The target was a GAF domain-containing protein.

Target sequence: MTAPRTVTVPTLDHGPVVMTEPAWCAGHADEPTELRCDTGHTGTPHPLMYEGLELAYSVPVQDPFAPSGRRSVGVLVELGPLANRLTPAELDVLAGLLVDYAGTLRRLARQLSALHAGEAR

Starting minibinder sequence: MKFAAMLTRAGLKEDIHKVAMDFLRRLREARASGSGELAGRSREELLEIHMREAREFFEEELRAGRIRRDQYDEALDKQRRLFNALV

Predicted complex (target, then binder):
């Protein structure tokens, strides 16, 4: 790709706005219309699912028009509760999922570092 | 006891949007007809009504364990910001 791609997104308060569409953005079709300052990009979500529960959720995000901090790409991480008694087999399954998820977080950290290095240039 | 039905991030965004847009629709209708509970209210009165309704909605979500306290605070802050931007 030799030129940045752009997208036009509606806002509640400034009509349509044009943004650079980063390669990691998953698109905009299914999100409610926001204020301009809250309009931005969301990447592919990375949930940790265990027995139908979402125990963790990680997603790249960026709000280019925000008044502070959120203008740089970041990764939103949410951890959910689990308060269950587990059998040995269930513990082993959960342990494997947690190990895999740690790998996911390390890959996201590398991606984020690379994206930040590109922003500084 | 465990509350397995916490809102996803997308669900929270949808609820925030719906609460604000429902209020704005009602306000638009009241202004067009000259009647209804929102007709003839000052901007300050409208904000108070909107924030009261938003608190009632999100307090139930908080009591039910569907959102955390920080999400409740986020939702109410967003409601005020939406009102200030659109009303």
């Amino acid at each position: 790709m030799t030129a940045p791609r752009t997208v036009t997104v509606p806002t509640l308060d400034h009509g349509p706005v044009v943004m650079t569409e980063p390669a990691w953005c998953a698109g905009h079709a299914d999100e409610p219309t926001e204020l301009r300052c809250d309009t931005g990009h969301t990447g592919t979500p990375h949930p940790l699912m265990y027995e139908g529960l979402e125990l963790a959720y990680s997603v790249p995000v960026q709000d280019p028009f925000a008044p502070s901090g959120r203008r740089s790409v970041g990764v939103l991480v949410e951890l959910g509760p689990l308060a269950n008694r587990l059998t040995p087999a269930e513990l082993d399954v959960l342990a494997g999922l947690l190990v895999d998820y740690a790998g996911t977080l390390r890959r996201l950290a590398r991606q984020l570092s690379a994206l930040h290095a590109g922003e500084a240039r | 006891m465990k509350f397995a039905a916490m809102l996803t991030r997308a669900g929270l965004k949808e609820d925030i949007h719906k609460v604000a847009m429902d209020f704005l629709r009602r306000l638009r209708e009241a202004r067009a007809s000259g009647s209804g509970e929102l007709a003839g209210r000052s901007r300050e009165e409208l904000l108070e009504i909107h924030m009261r309704e938003a608190r009632e909605f999100f307090e139930e979500e908080l009591r039910a364990g569907r959102i955390r306290r920080d999400q409740y605070d986020e939702a109410l802050d967003k409601q005020r910001r939406l009102f200030n931007a659109l009303v």

All structures and binding outcomes described here were predicted, not measured.

Given R81S+L86M, the binder was predicted to bind far worse than the starting design, which served as the baseline. In the binder's third helix, R81 had formed a salt bridge with target D38, and L86 had rested against target L12 and D13. The mutant could not be placed reliably on the target. Removing the charge pair was a plausible cause, but the two edits were not tested separately.

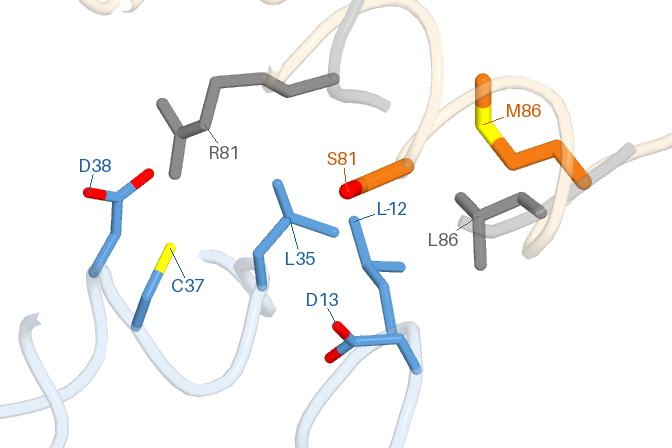
R81S+L86M near target L12, D13, L35 and D38, with old side chains in gray, new ones in orange and target residues in blue. Here and below, any dashes link polar atoms that lie close in one sampled model; the text follows the consensus of the predictions, so the two can differ.

For R28E+A85V, predicted affinity declined from the baseline. Binder position 28, in the first helix, made no lasting target contact with either side chain. In the third helix, V85 kept alanine's contact with target L35 and reached target D13, which binder L86 ceased to touch. The branched valine may have crowded this patch, although an indirect effect of R28E remained possible.

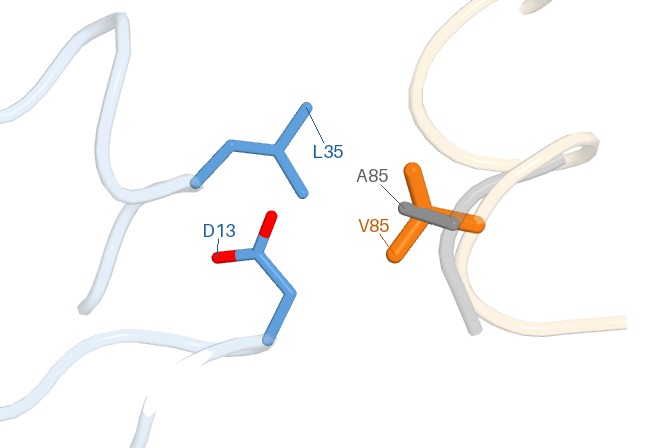
A85V beside target D13 and L35.

R68F appeared detrimental to predicted binding. This binder loop residue exchanged a salt bridge with target E78 for packing against target G80 and P81. The ring's nonpolar contacts were apparently a poor substitute for a positive charge beside an acidic side chain.

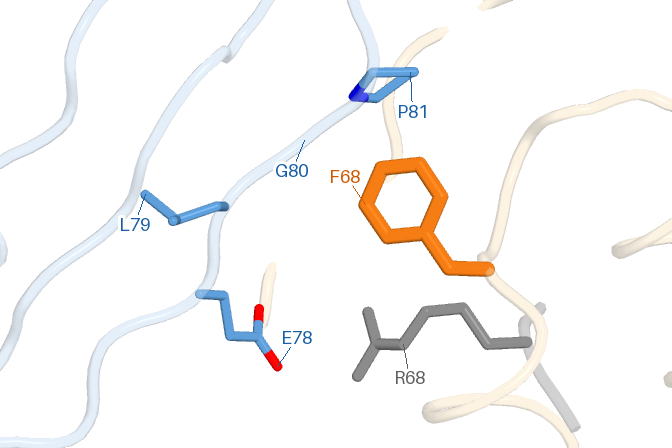
R68F with target E78, G80 and P81.

Computationally, the binder carrying K2A+L86E bound far less favorably than the baseline. Binder K2, in the opening loop, had only grazed target N84, whereas L86 had lain against target L12 and D13. No dependable binding arrangement emerged for the mutant. Glutamate would be expected to suit neither a leucine nor an aspartate neighbor, though its effect could not be separated from that of K2A.

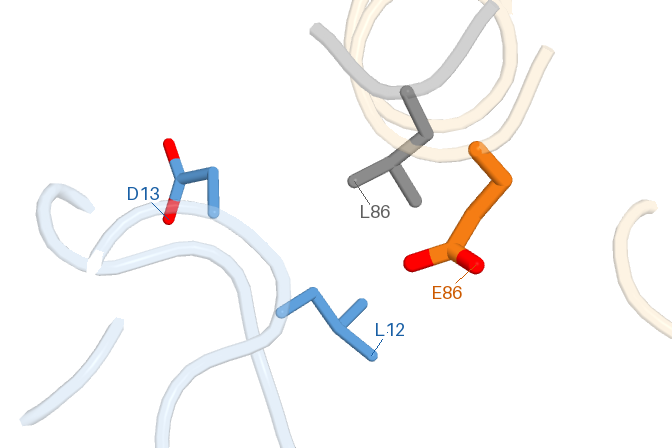
L86E beside target L12 and D13.

The computed outcome of A4V+K78S was strongly negative for binding. Binder A4, in the opening loop, had scarcely met target L53, while K78 in the third helix had paired with both target E34 and D38. The mutant's placement was too uncertain to assign contacts. A short, neutral serine could not supply those salt bridges, a likely but unisolated cause.

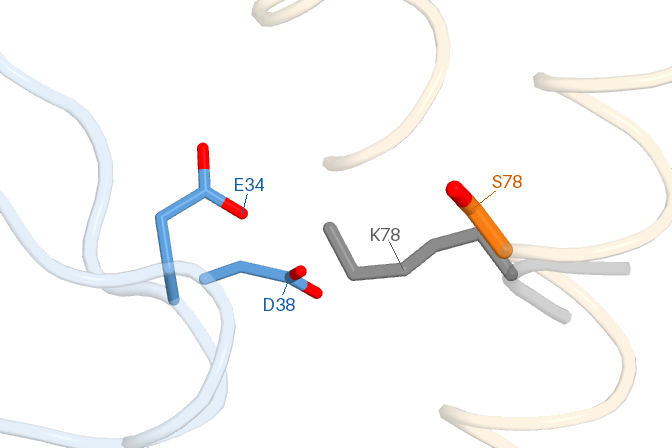
K78S with target E34 and D38.

With Q71L, the binder was expected to bind about as well as the baseline. Glutamine and leucine alike only brushed target E78 from the third helix. Elsewhere, binder R9 gained contact with target L76 and binder K13 paired with target E34, without net benefit. The edit was not kept.

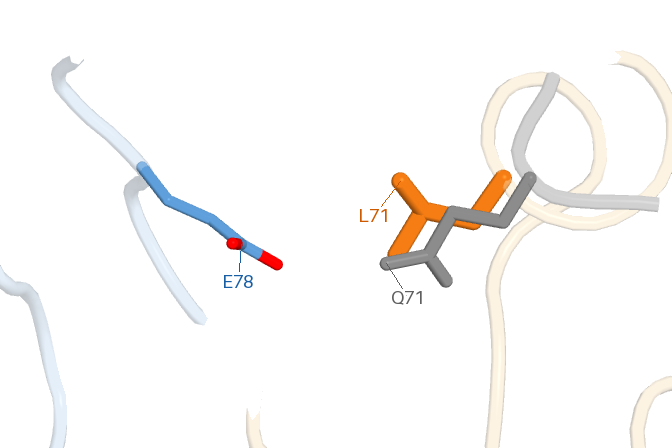
Q71L near target E78.

Predicted affinity for H17I+A85G showed no clear departure from the baseline. In the first helix, binder H17 had leaned on target P32 and hydrogen-bonded to the backbone of T33. Isoleucine merely skimmed target L12 and T33, and glycine at binder position 85 loosened the contact with target L35. Binder M21 lost target L12, and binder K78 lost target D38. New salt bridges from binder R9 and K13 to target E54 and E34, respectively, may have compensated. The starting design remained the baseline.

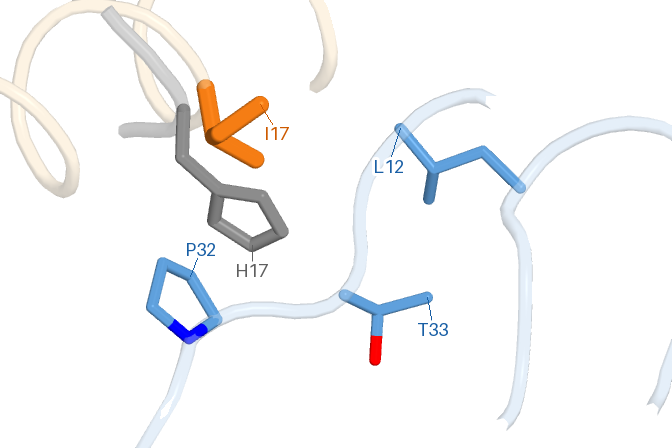
H17I among target L12, P32 and T33.

E14M+D70S appeared beneficial to modelled binding. Neither original residue had steadily engaged the target. Now M14, in the first helix, lay against target P32, and S70, in the third, lightly touched target E78. Binder K13 paired with target E31 and binder R68 with target E54, although binder K78 and L86 lost target D38 and D13, respectively. Added nonpolar packing and less negative charge near an acidic surface could both have helped. This mutant became the baseline.

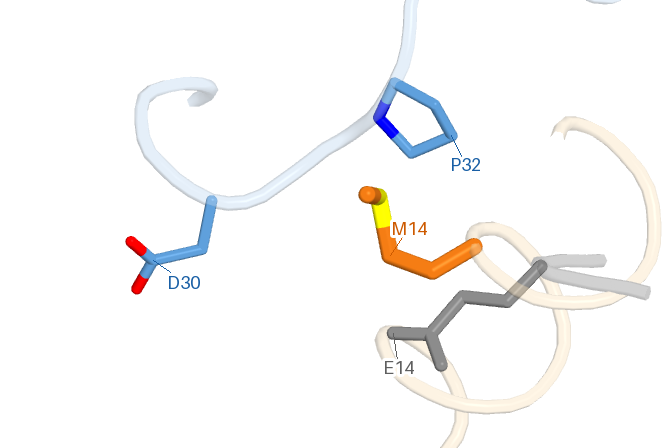
E14M beside target D30 and P32.

In the computation, the binder carrying R9K+K13R compared unfavorably with the new baseline. Both first-helix edits preserved charge. K9 kept arginine's contacts with target Y57 and E78 but lost L76, while R13 added a salt bridge to target E34 alongside that to E31. Binder R68 also lost its hydrogen bond to the backbone of target E54. Side-chain shape therefore seemed to matter as well as charge.

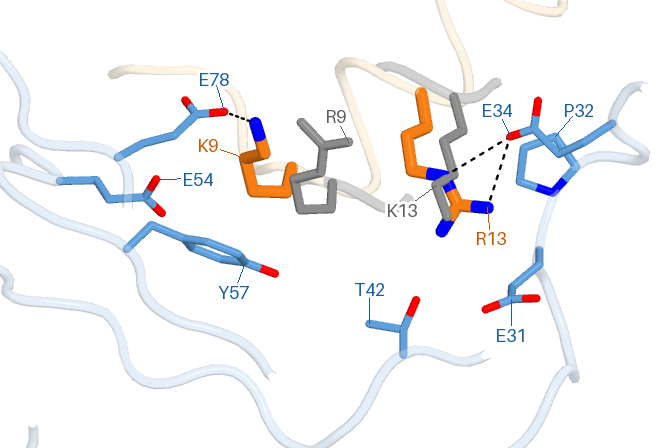
R9K+K13R with target E31, P32, E34, Y57 and E78.

Computed against the baseline, M14K+Q71N came out positive for binding. Binder K14 still met target P32 and added packing and a salt bridge with D30, as suits a hydrocarbon chain ending in a charge. The shorter N71 kept a hydrogen bond to target E78 without glutamine's packing, and binder R68 gained one to the backbone of target G80. Both edits were carried forward, their separate contributions unknown.

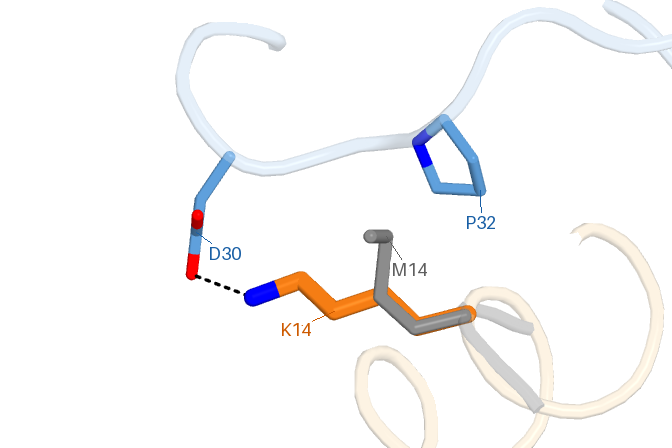
M14K beside target D30 and P32.

Given M6D, the binder was predicted to bind better than the baseline. Methionine in the opening loop had rested on target E54, whereas aspartate found no regular partner, and binder K14 lost its hold on target D30. These contacts did not explain the gain. The edit joined the baseline.

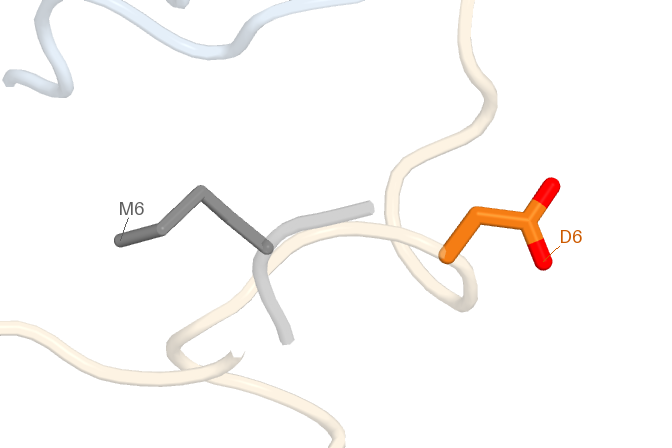
M6D, with the old binder laid onto the new pose and no target residue close enough to draw.

With L7K+T8S, predicted affinity fell far below the baseline. Binder L7, in the opening loop, had nestled against target P45, P47 and Y57, and T8, at the start of the first helix, had made a backbone hydrogen bond to target E54. Neither replacement maintained contact. A charged lysine probably suited this patch of rings poorly, though T8S may have contributed.

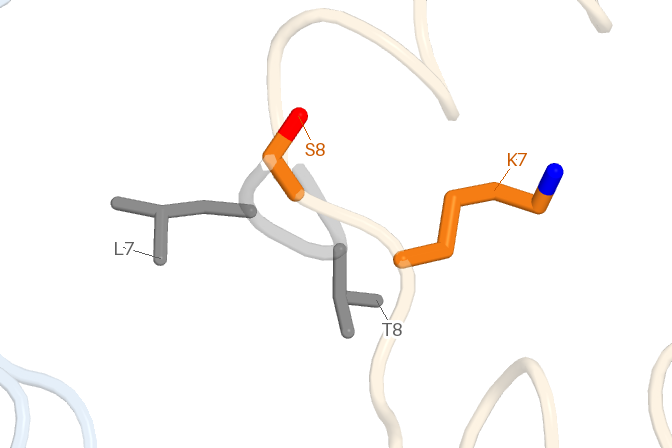
L7K+T8S, with the old binder laid onto the new pose and no target residue within drawing range.

R9E+K13A appeared severely detrimental to predicted binding. Binder R9 had lain along target Y57 and L76 and paired with E78; glutamate offered only a hydrogen bond to Y57. Binder A13 still touched target P32 but lacked lysine's salt bridge to E31 and hydrogen bond to T42. The binder shifted on the target, plausibly because two charged anchors had gone together.

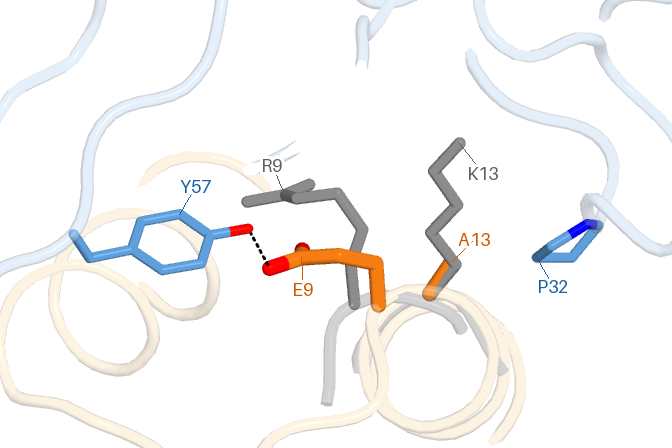
R9E+K13A near target P32 and Y57, with the old binder laid onto the new pose.

Computationally, the R9A+M21N mutant bound far less well than the baseline. Binder A9 hardly reached target Y57 and gave up L76 and E78. Farther along the first helix, the polar N21 lost methionine's contact with target L12. Binder R68 also lost its hydrogen bonds to the target backbone at E54 and G80, suggesting that the damage spread beyond the edited sites.

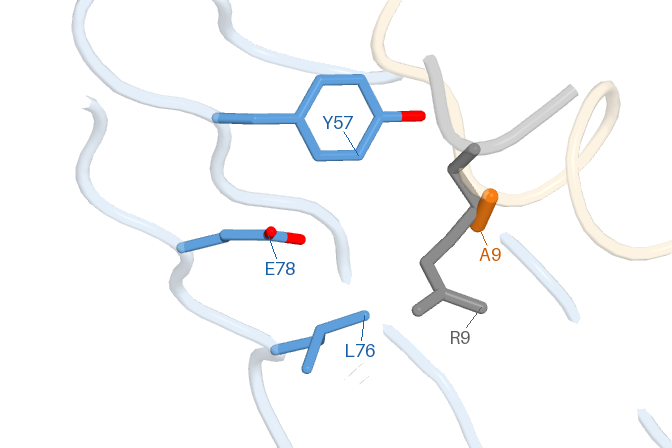
R9A with target Y57, L76 and E78.

The computed result for L7V+A85D was sharply negative for binding. Binder V7, though hydrophobic, lost leucine's contacts with target P45, P47 and Y57, perhaps for lack of reach. Binder D85 still touched target L35 but placed a negative charge near target D13. Either defect could have accounted for the decline.

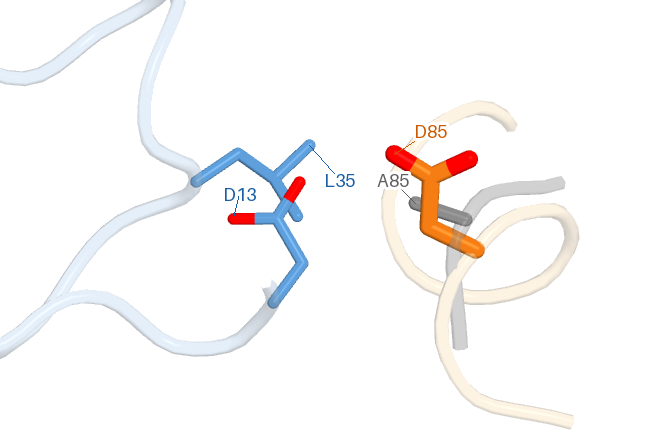
A85D beside target D13 and L35.

With L86Y, the binder was expected to bind worse than the baseline. Leucine had by now been fitting against target L12, D13 and L35. Tyrosine retained L12 and hydrogen-bonded to its backbone but lost the other two, so the added bond apparently did not repay the poorer fit.

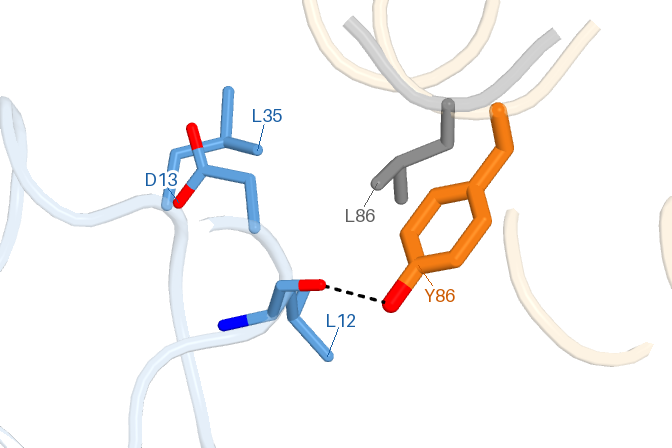
L86Y among target L12, D13 and L35.

Predicted affinity with R9H dropped below the baseline. Histidine stayed against target Y57, lost target L76 and replaced the salt bridge to target E78 with a hydrogen bond. As a lone edit, it supported the inference that this position benefited from arginine's combination of length and charge.

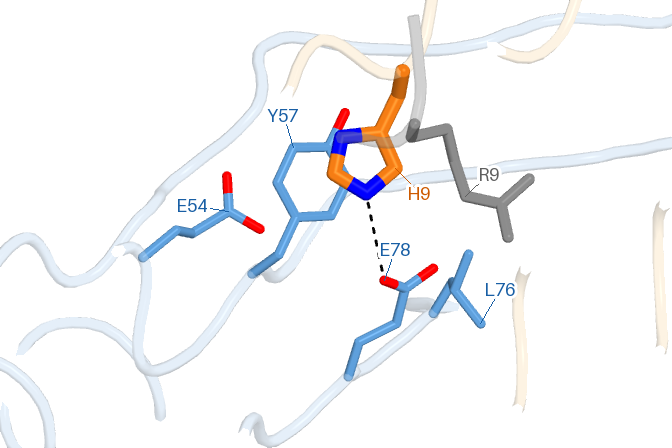
R9H with target E54, Y57, L76 and E78.

R81E appeared harmful to modelled binding. Glutamate touched target L35 but set a like charge beside target D38, formerly arginine's partner. Binder K78 switched from target E34 to D38, coming near the positive target R70, while binder R9 and K13 lost target L76 and E31, respectively. Repulsion probably unsettled the wider network.

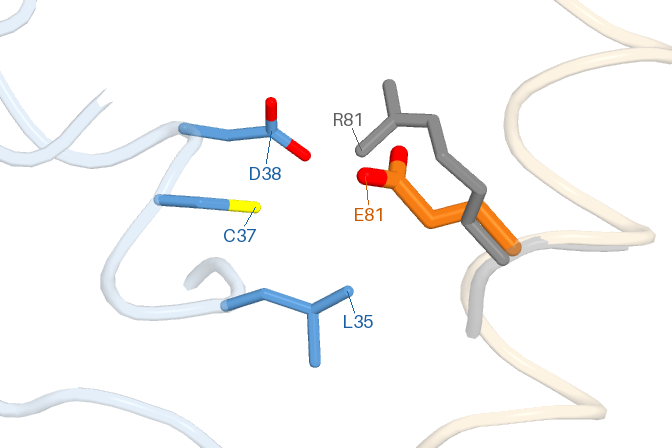
R81E near target L35, C37 and D38.

The best design overall was the baseline reached with M6D, which differed from the start by M6D+E14K+D70S+Q71N. It was predicted to bind far better than the starting design, with a confidently modelled interface.

Final sequence: MKFAADLTRAGLKKDIHKVAMDFLRRLREARASGSGELAGRSREELLEIHMREAREFFEEELRAGRIRRSNYDEALDKQRRLFNALV

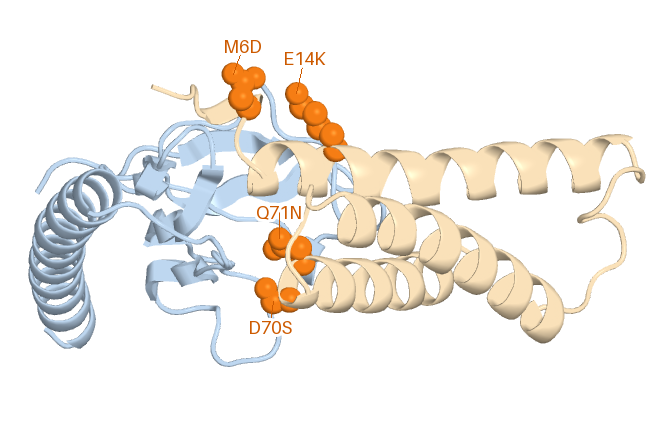
The whole final complex, with the target in pale blue, the binder in pale orange and side chains that differ from the start as orange spheres.

The predictions favored a binder that met this target's acidic residues with positive side chains: R9 at target E78, R68 at target E54 and E78, K13 at target E31, K78 at target E34 and R81 at target D38. Binder R9 also supplied a long flank for target Y57 and L76. Nonpolar support came from binder L7 on target P45, P47 and Y57, and from binder M21, L82, A85 and L86 around target L12 and L35. Lysine at binder position 14 and small polar residues at 70 and 71 were favored within paired edits, and aspartate at 6 for no evident reason.

The predictions argued against removing or reversing the anchoring charges, shortening binder R9 or putting tyrosine at 86. On the less direct evidence of paired edits, they also favored keeping leucine at binder position 7, keeping position 85 small, and keeping acidic side chains at 85 and 86 away from target D13.